User: Which surface of the target does this minibinder cover? The target is a cysteine peptidase family C39 domain-containing protein from Bacteroidota.

Target sequence: MKKTFPFYKQPDSKDCGPTCLRIVAKHYGKLITLQKIREVSETTREGSNLLKLSDAAEAIGFKTIGVKLEFNKLKEAPLPLIVHWNKNHFAVVYKIKKNEVFISDPAYGLIKYSITDFINHWIGNNADENTKEGVALLLETTPKFKEQNWEETDKTSVKFLFSYFFKHKSLIIQL

Starting binder: DLEELRRLARAGDYPEAAYYGWRLFKRYRKEGREEEAREVVRIIREAIGDDFVSFFEELMDAQ

Predicted complex (target, then binder):
């Protein structure tokens, strides 16, 4: 594969969850705007709430489950997945190697972490304890996700003209 | 509903039971139906074990 894993920059800190979904959707071949994800998710208050993130993912056609896991179990989970990050942020984990974890972070881009550094961000201060668990959202595509057309249709000529036409009603009379 | 969750669990369809249970848990929590949310956790724990419910339990205790 010649393409890198997808990245989108969140426009606001509240958008980390929806942006993670946009990243995952791109990975599965669907281009969904942040606006559309916000519309289906009703994410108006908390960008870091896992339950709202799960609801938004399901609205765009994923099956999800929220889990709390040790790192050894996370290594066995299907990728990509979304992790809680630095307590009130989300990031996408897309590859785990023997010594490195690869993430797409809506705030900072594509980043590789050592296992130790990953655990510090995922779980926090107690990264040295092997019994500590971090929060993740596991995702699976469904036929609903695969069948929906999320790409923007080319509406620029039609919607733009309708808006322009509405503003310039004298043009209607001439026609 | 809970009966469909019990059916999935008894049938041994554990991935589907986990996903359906998570959705049902969220719905009951959103609707304030705490006893039914607890029953979801119980069903999943009995069928699949603690791995898939430890976060559900944390969410219940935070209430």
């Amino acid at each position: 594969m010649k393409k890198t894993f997808p990245f989108y920059k969140q426009p606001d800190s509240k958008d980390c969850g929806p942006t993670c979904l946009r990243i995952v959707a791109k990975h599965y071949g669907k281009l969904i705007t942040l606006q559309k994800i916000r519309e289906v998710s009703e994410t108006t208050r908390e960008g870091s709430n896992l339950l709202k993130l799960s609801d938004a993912a399901e609205a765009i056609g994923f099956k999800t489950i929220g889990v709390k896991l040790e790192f050894n179990k996370l290594k066995e989970a299907p990728l990509p997945l979304i992790v809680h990050w630095n307590k009130n942020h989300f990031a996408v984990v897309y590859k785990i190697k023997k010594n490195e974890v690869f993430i797409s972070d809506p705030a900072y881009g594509l980043i590789k972490y050592s296992i130790t550094d990953f655990i510090n961000h995922w779980i926090g201060n107690n990264a040295d304890e092997n019994t500590k668990e971090g929060v993740a959202l596991l995702l699976e595509t469904t036929p609903k996700f695969k069948e929906q057309n999320w790409e923007e249709t080319d509406k620029t000529s039609v919607k733009f003209l309708f808006s322009y036409f509405f503003k310039h009603k004298s043009l209607i009379i001439q026609l | 509903d809970l009966e469909e969750l019990r059916r999935l669990a008894r049938a041994g369809d554990y991935p589907e039971a986990a996903y359906y249970g998570w959705r049902l848990f969220k719905r009951y929590r959103k609707e304030g139906r705490e006893e039914e949310a607890r029953e979801v956790v119980r069903i999943i724990r009995e069928a699949i074990g603690d791995d898939f419910v430890s976060f559900f339990e944390e969410l219940m205790d935070a209430q």

Model: Binder helices 2 and 4 cover the target's strand from K63 to K68 and a neighboring helix bearing the acidic D55 and E58. Every structure and binding effect here is computed, not measured.

User: What do the binder substitutions Y20L, F52P and F56Y do? Y20 has no steady contact, while both phenylalanines rest on target I65.

Model: Predicted binding is about unchanged, so the starting design remains the parent sequence, the best so far and the basis for the next mutant. None of the new residues holds a contact, which suggests the two with target I65 are dispensable here.

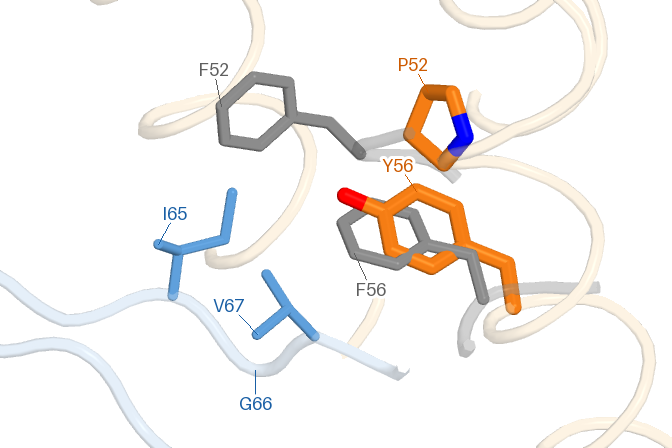
F52P and F56Y near target I65, with old side chains gray, new ones orange and target residues blue. Throughout, dashed lines are the polar contacts of just the one model drawn; the text counts only contacts that most of the models share.

User: And W22N, K26Y and D51Q? W22 lies across target L51, S54 and T64 to G66. K26 forms salt bridges with target D55 and E58, and D51 with target K73.

Model: This mutant is a poorer predicted binder and is dropped. It has no reliable placement. Losing both a broad ring and charge pairs is a plausible cause, but their effects cannot be separated.

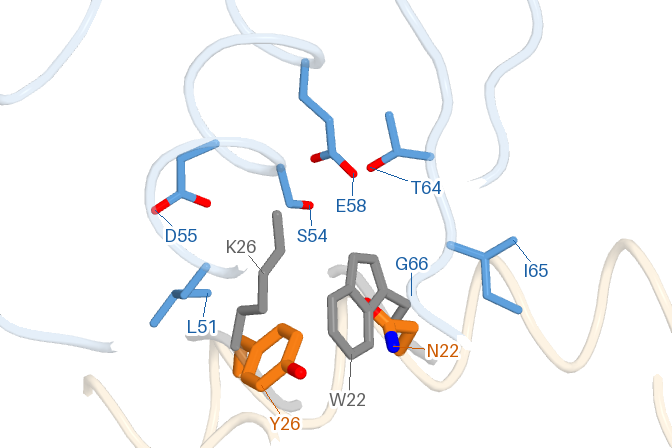
W22N and K26Y beside target L51, S54, D55, E58 and T64.

User: What about Y19F with K30R? Y19 sits against target K63, T64 and I65 and hydrogen-bonds to target E140, while K30 has no regular partner.

Model: The pair is predicted to boost binding and enters the parent sequence. F19 keeps the strand contacts and rests against target E140, and R30 forms a salt bridge with target D55. Arginine's reach may help, though either substitution could be responsible.

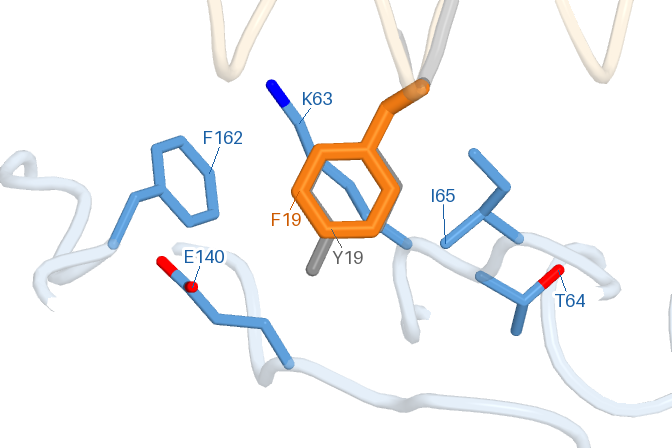
Y19F near target K63, I65 and E140, with the old binder laid onto the new pose.

User: How about K26S, R30K and E58D? K26 and R30 pair with the target's acidic helix, and binder E58 with target K68.

Model: The calculation strongly disfavors them, leaving the parent sequence intact. The pose is uncertain, but serine removes a charge, and the other two substitutions may keep theirs without enough reach.

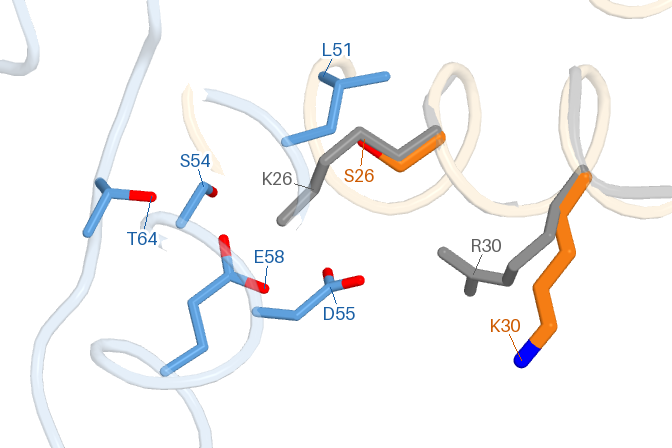
K26S and R30K near target D55 and E58, overlaid on the earlier pose.

User: What happens with E16R, R30A and F56Y? The old residues meet target K63, D55 and I65, respectively.

Model: They are predicted to diminish binding and are not kept. The salt bridges to target K63 and D55 vanish, as does binder D51's to target K73, and Y56 only grazes target I65. Lost charge pairing probably contributes.

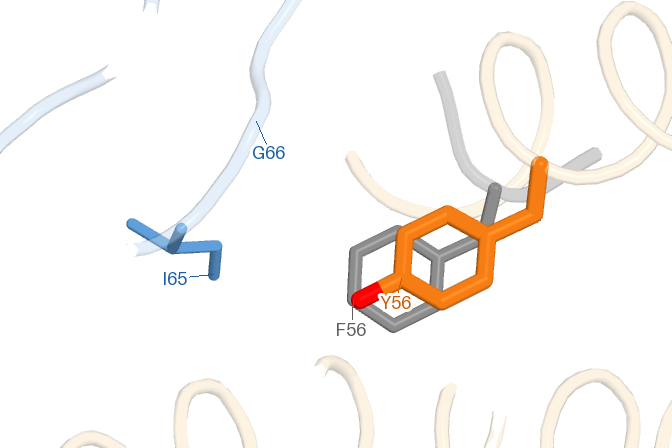
F56Y beside target I65 and G66.

User: And P15A with F52R? In the parent sequence, P15 touches target F162, and F52 touches target I65, V67 and Y164.

Model: This mutant is predicted to destabilize the complex and is set aside. No dependable pose emerges, so a mismatch between arginine and that hydrophobic patch is only a guess.

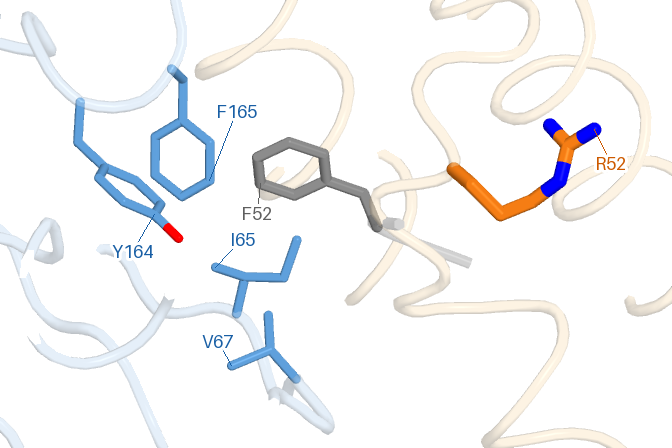
F52R near target I65, V67 and Y164, overlaid on the earlier pose.

User: What about P15R with S54R? P15 leans on target F162, and binder S54 just brushes target K68.

Model: The calculation favors this mutant, which becomes the parent sequence. The binder shifts, with R15 forming a salt bridge to target E140 and R54 to target E133. These pairs may outweigh the repulsion from binder E16, now close to target E140.

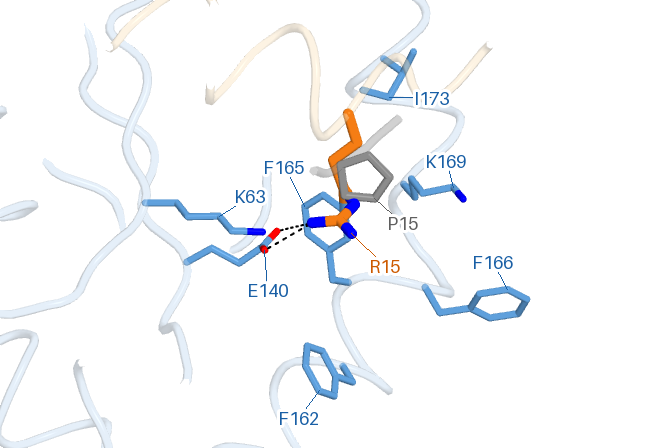
P15R near target K63, E140 and F162.

User: How do R23N, R30Q and E58Q fare? R23 lies against target E58, R30 pairs with target D55, and binder E58 with target K68.

Model: They make a far poorer predicted binder and are discarded. In a shifted pose, N23 hydrogen-bonds to target E58 and Q58 to target K68, while Q30 has no steady partner. Neutral amides seem to be weak replacements for these charged side chains.

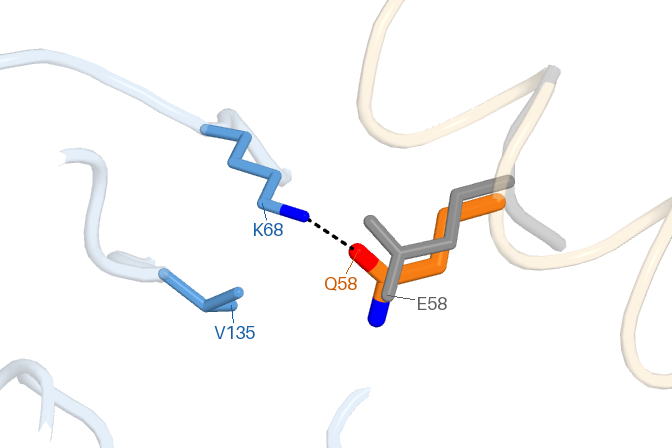
Binder E58Q beside target K68 and V135.

User: And K26L, I48V and E58W? Besides its salt bridges, K26 touches target L51 and hydrogen-bonds to target S54. I48 has no steady contact, and binder E58 pairs with target K68.

Model: They are predicted to diminish binding sharply, so the parent sequence stands. The mutant cannot be placed with confidence. Hydrophobic side chains cannot replace salt bridges, which may explain the loss.

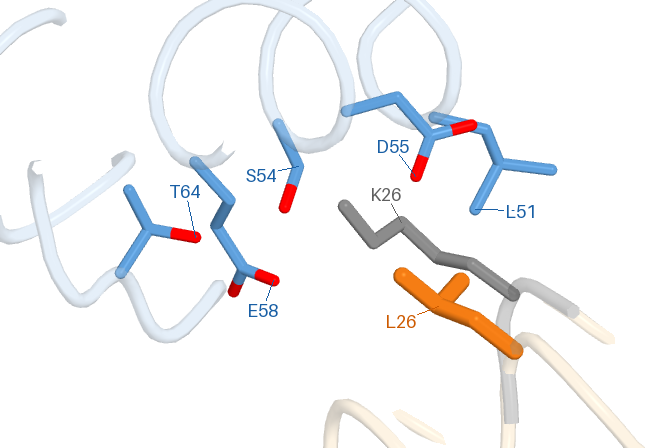
K26L near target L51, S54, D55 and E58.

User: What of E16Q with K26E? E16 pairs with target K63 but sits near target E140, and K26 faces the acidic helix.

Model: This pair is heavily disfavored by the calculation and is dropped. There is no trustworthy pose, but glutamate at binder position 26 would likely repel target D55 and E58.

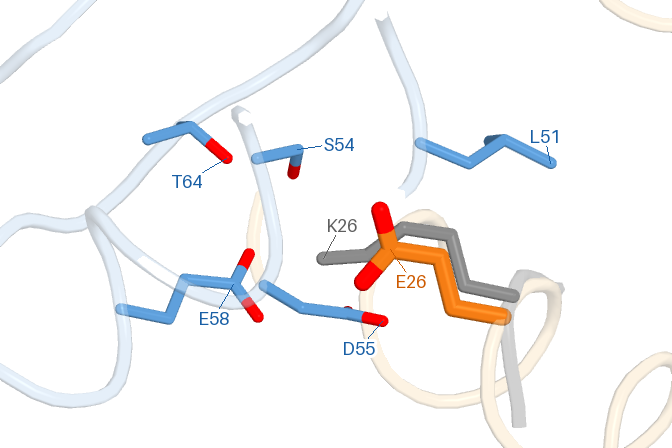
K26E near target D55 and E58, overlaid on the earlier pose.

User: What does F55L do alone? F55 touches target L50, G66, V67, K68 and V135.

Model: It is predicted to stabilize the complex and joins the parent sequence. L55 retains only target G66, V67 and V135. The contacts do not explain the gain, though leucine may fit more easily against the strand.

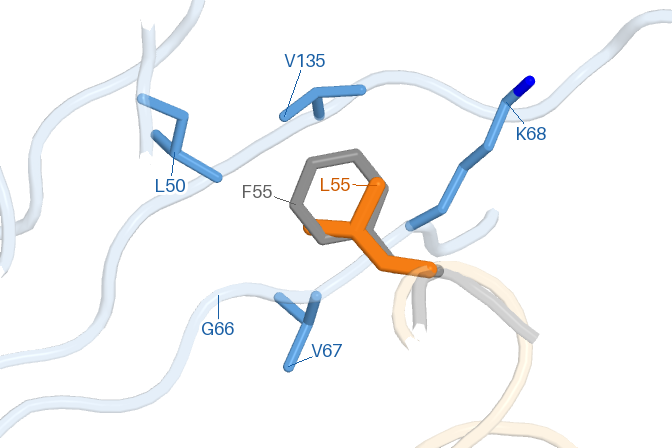
F55L among target L50, G66, V67, K68 and V135.

User: And R15K with K26F? R15 pairs with target E140 close to target K63, and K26 still bridges target D55 and E58.

Model: The result is a much poorer predicted binder, and neither substitution is kept. Its placement is unresolved. Position 15 stays positive, so the lost charge at 26 is the likelier cause, although it is not isolated.

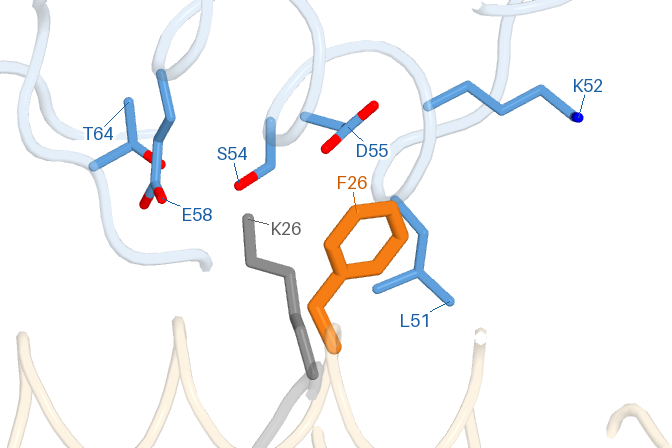
K26F beside target L51, S54, D55 and E58.

User: How about F19R? The ring rests on target K63, T64, I65 and E140.

Model: It is predicted to destabilize the complex greatly, so F19 stays. R19 gains a salt bridge to target E140 but leaves target T64 and I65, which also lose contact with binder W22 and F56, respectively. Covering the strand apparently matters more here than an added charge pair.

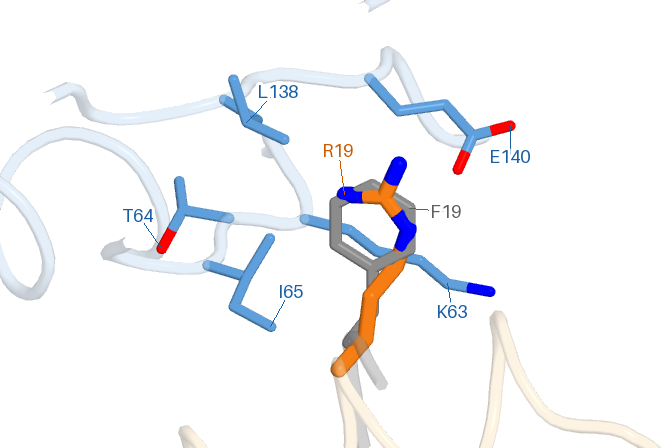
F19R near target K63, T64, I65 and E140.

User: What about R15L with D51Y? The old residues form salt bridges with target E140 and K73.

Model: The calculation disfavors this mutant by a wide margin, and the parent sequence holds. L15 settles against target F162 and F165, and Y51 against target L69. These hydrophobic contacts seem not to repay the lost bridges.

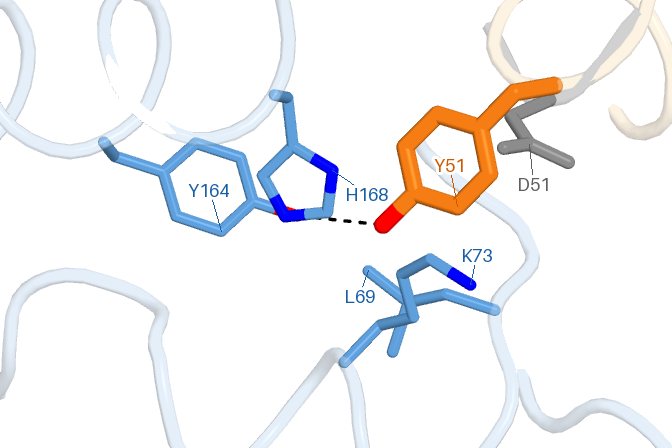
D51Y near target L69 and K73, with the old binder laid onto the new pose.

User: And E34L, I44L and D51E? E34 and I44, in helix 3, have no steady target contact, while D51 pairs with target K73.

Model: This mutant is a better predicted binder and becomes the parent sequence. E51 lies against target K73 without the salt bridge, and F52 moves from target V67 to L69. Neither leucine engages the target, so the contacts leave the gain unexplained.

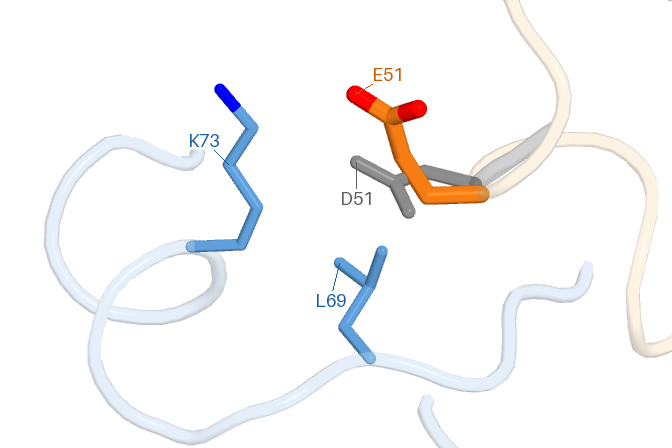
D51E beside target L69 and K73.

User: What does W22N do by itself? W22 spans target L51, S54, T64, I65 and G66, with a hydrogen bond to that serine.

Model: It is predicted to diminish binding severely, so W22 is retained. N22 hydrogen-bonds to target S54 and T64, including the threonine's backbone, but misses target L51 and G66. The broad ring, covering helix and strand together, appears worth more than extra hydrogen bonds.

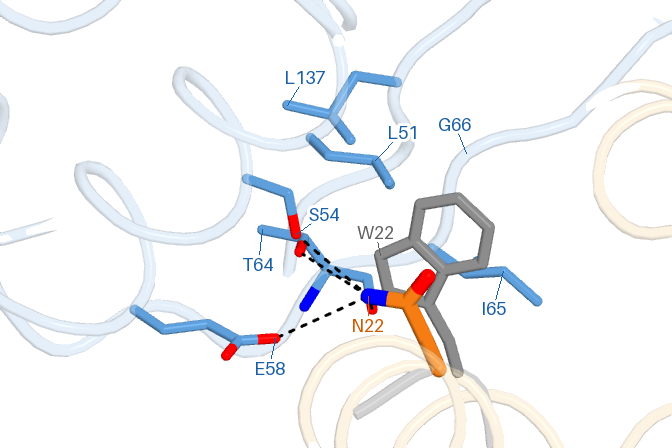
W22N among target L51, S54, T64, I65 and G66.

User: And K26A with F56T? K26 engages target L51, S54, D55 and E58, and F56 touches target I65.

Model: Together they are predicted to destabilize the complex markedly, and both are dropped. The binder shifts, A26 merely skims target L51 and D55, and T56 has no lasting contact. Losing the lysine's salt bridges probably matters, though F56T may add to the cost.

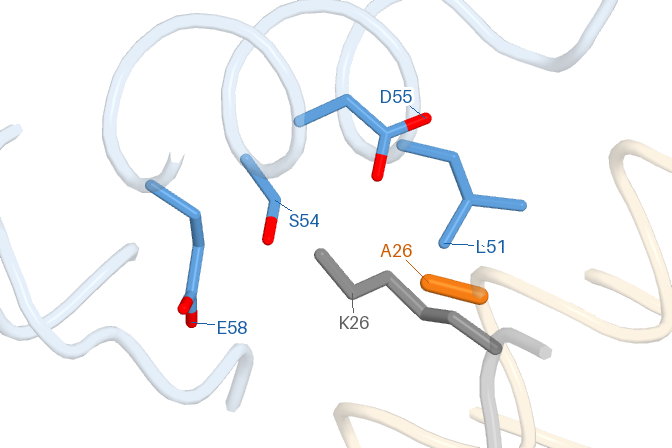
K26A near target L51, S54, D55 and E58.

User: Which design is best overall, and what does this target want?

Model: The best carries P15R, Y19F, K30R, E34L, I44L, D51E, S54R and F55L. It is a far better predicted binder than the start, with a confidently modelled interface.

Final binder: DLEELRRLARAGDYREAAFYGWRLFKRYRREGRLEEAREVVRILREAIGDEFVRLFEELMDAQ

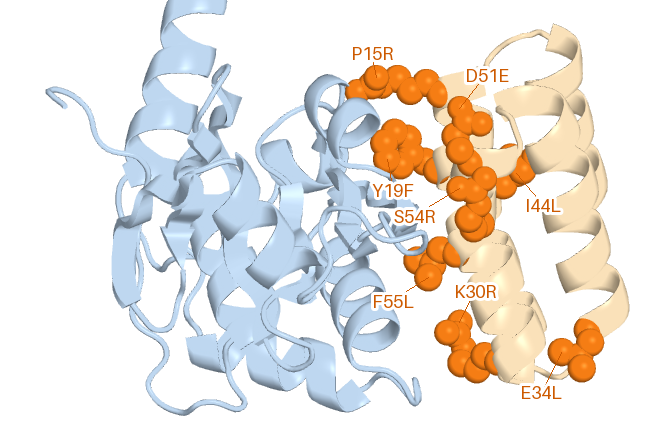
The final complex, with the target pale blue, the binder pale orange and side chains that differ from the start as orange spheres.

The predictions favor a hydrophobic center over the target's strand, with tryptophan at binder position 22, phenylalanine at 19 and leucine at 55. Single substitutions support each of these choices.

Around that center, they favor complementary charges: binder K26 and R30 toward the acidic helix, R15 and R54 toward target E140 and E133, and binder E16 and E58 toward target K63 and K68. This evidence comes from combined substitutions, although every mutant that replaces K26 is disfavored.

They argue against trading the central rings for polar side chains, even ones that add hydrogen bonds or a salt bridge, and against neutralizing or reversing the surrounding charges.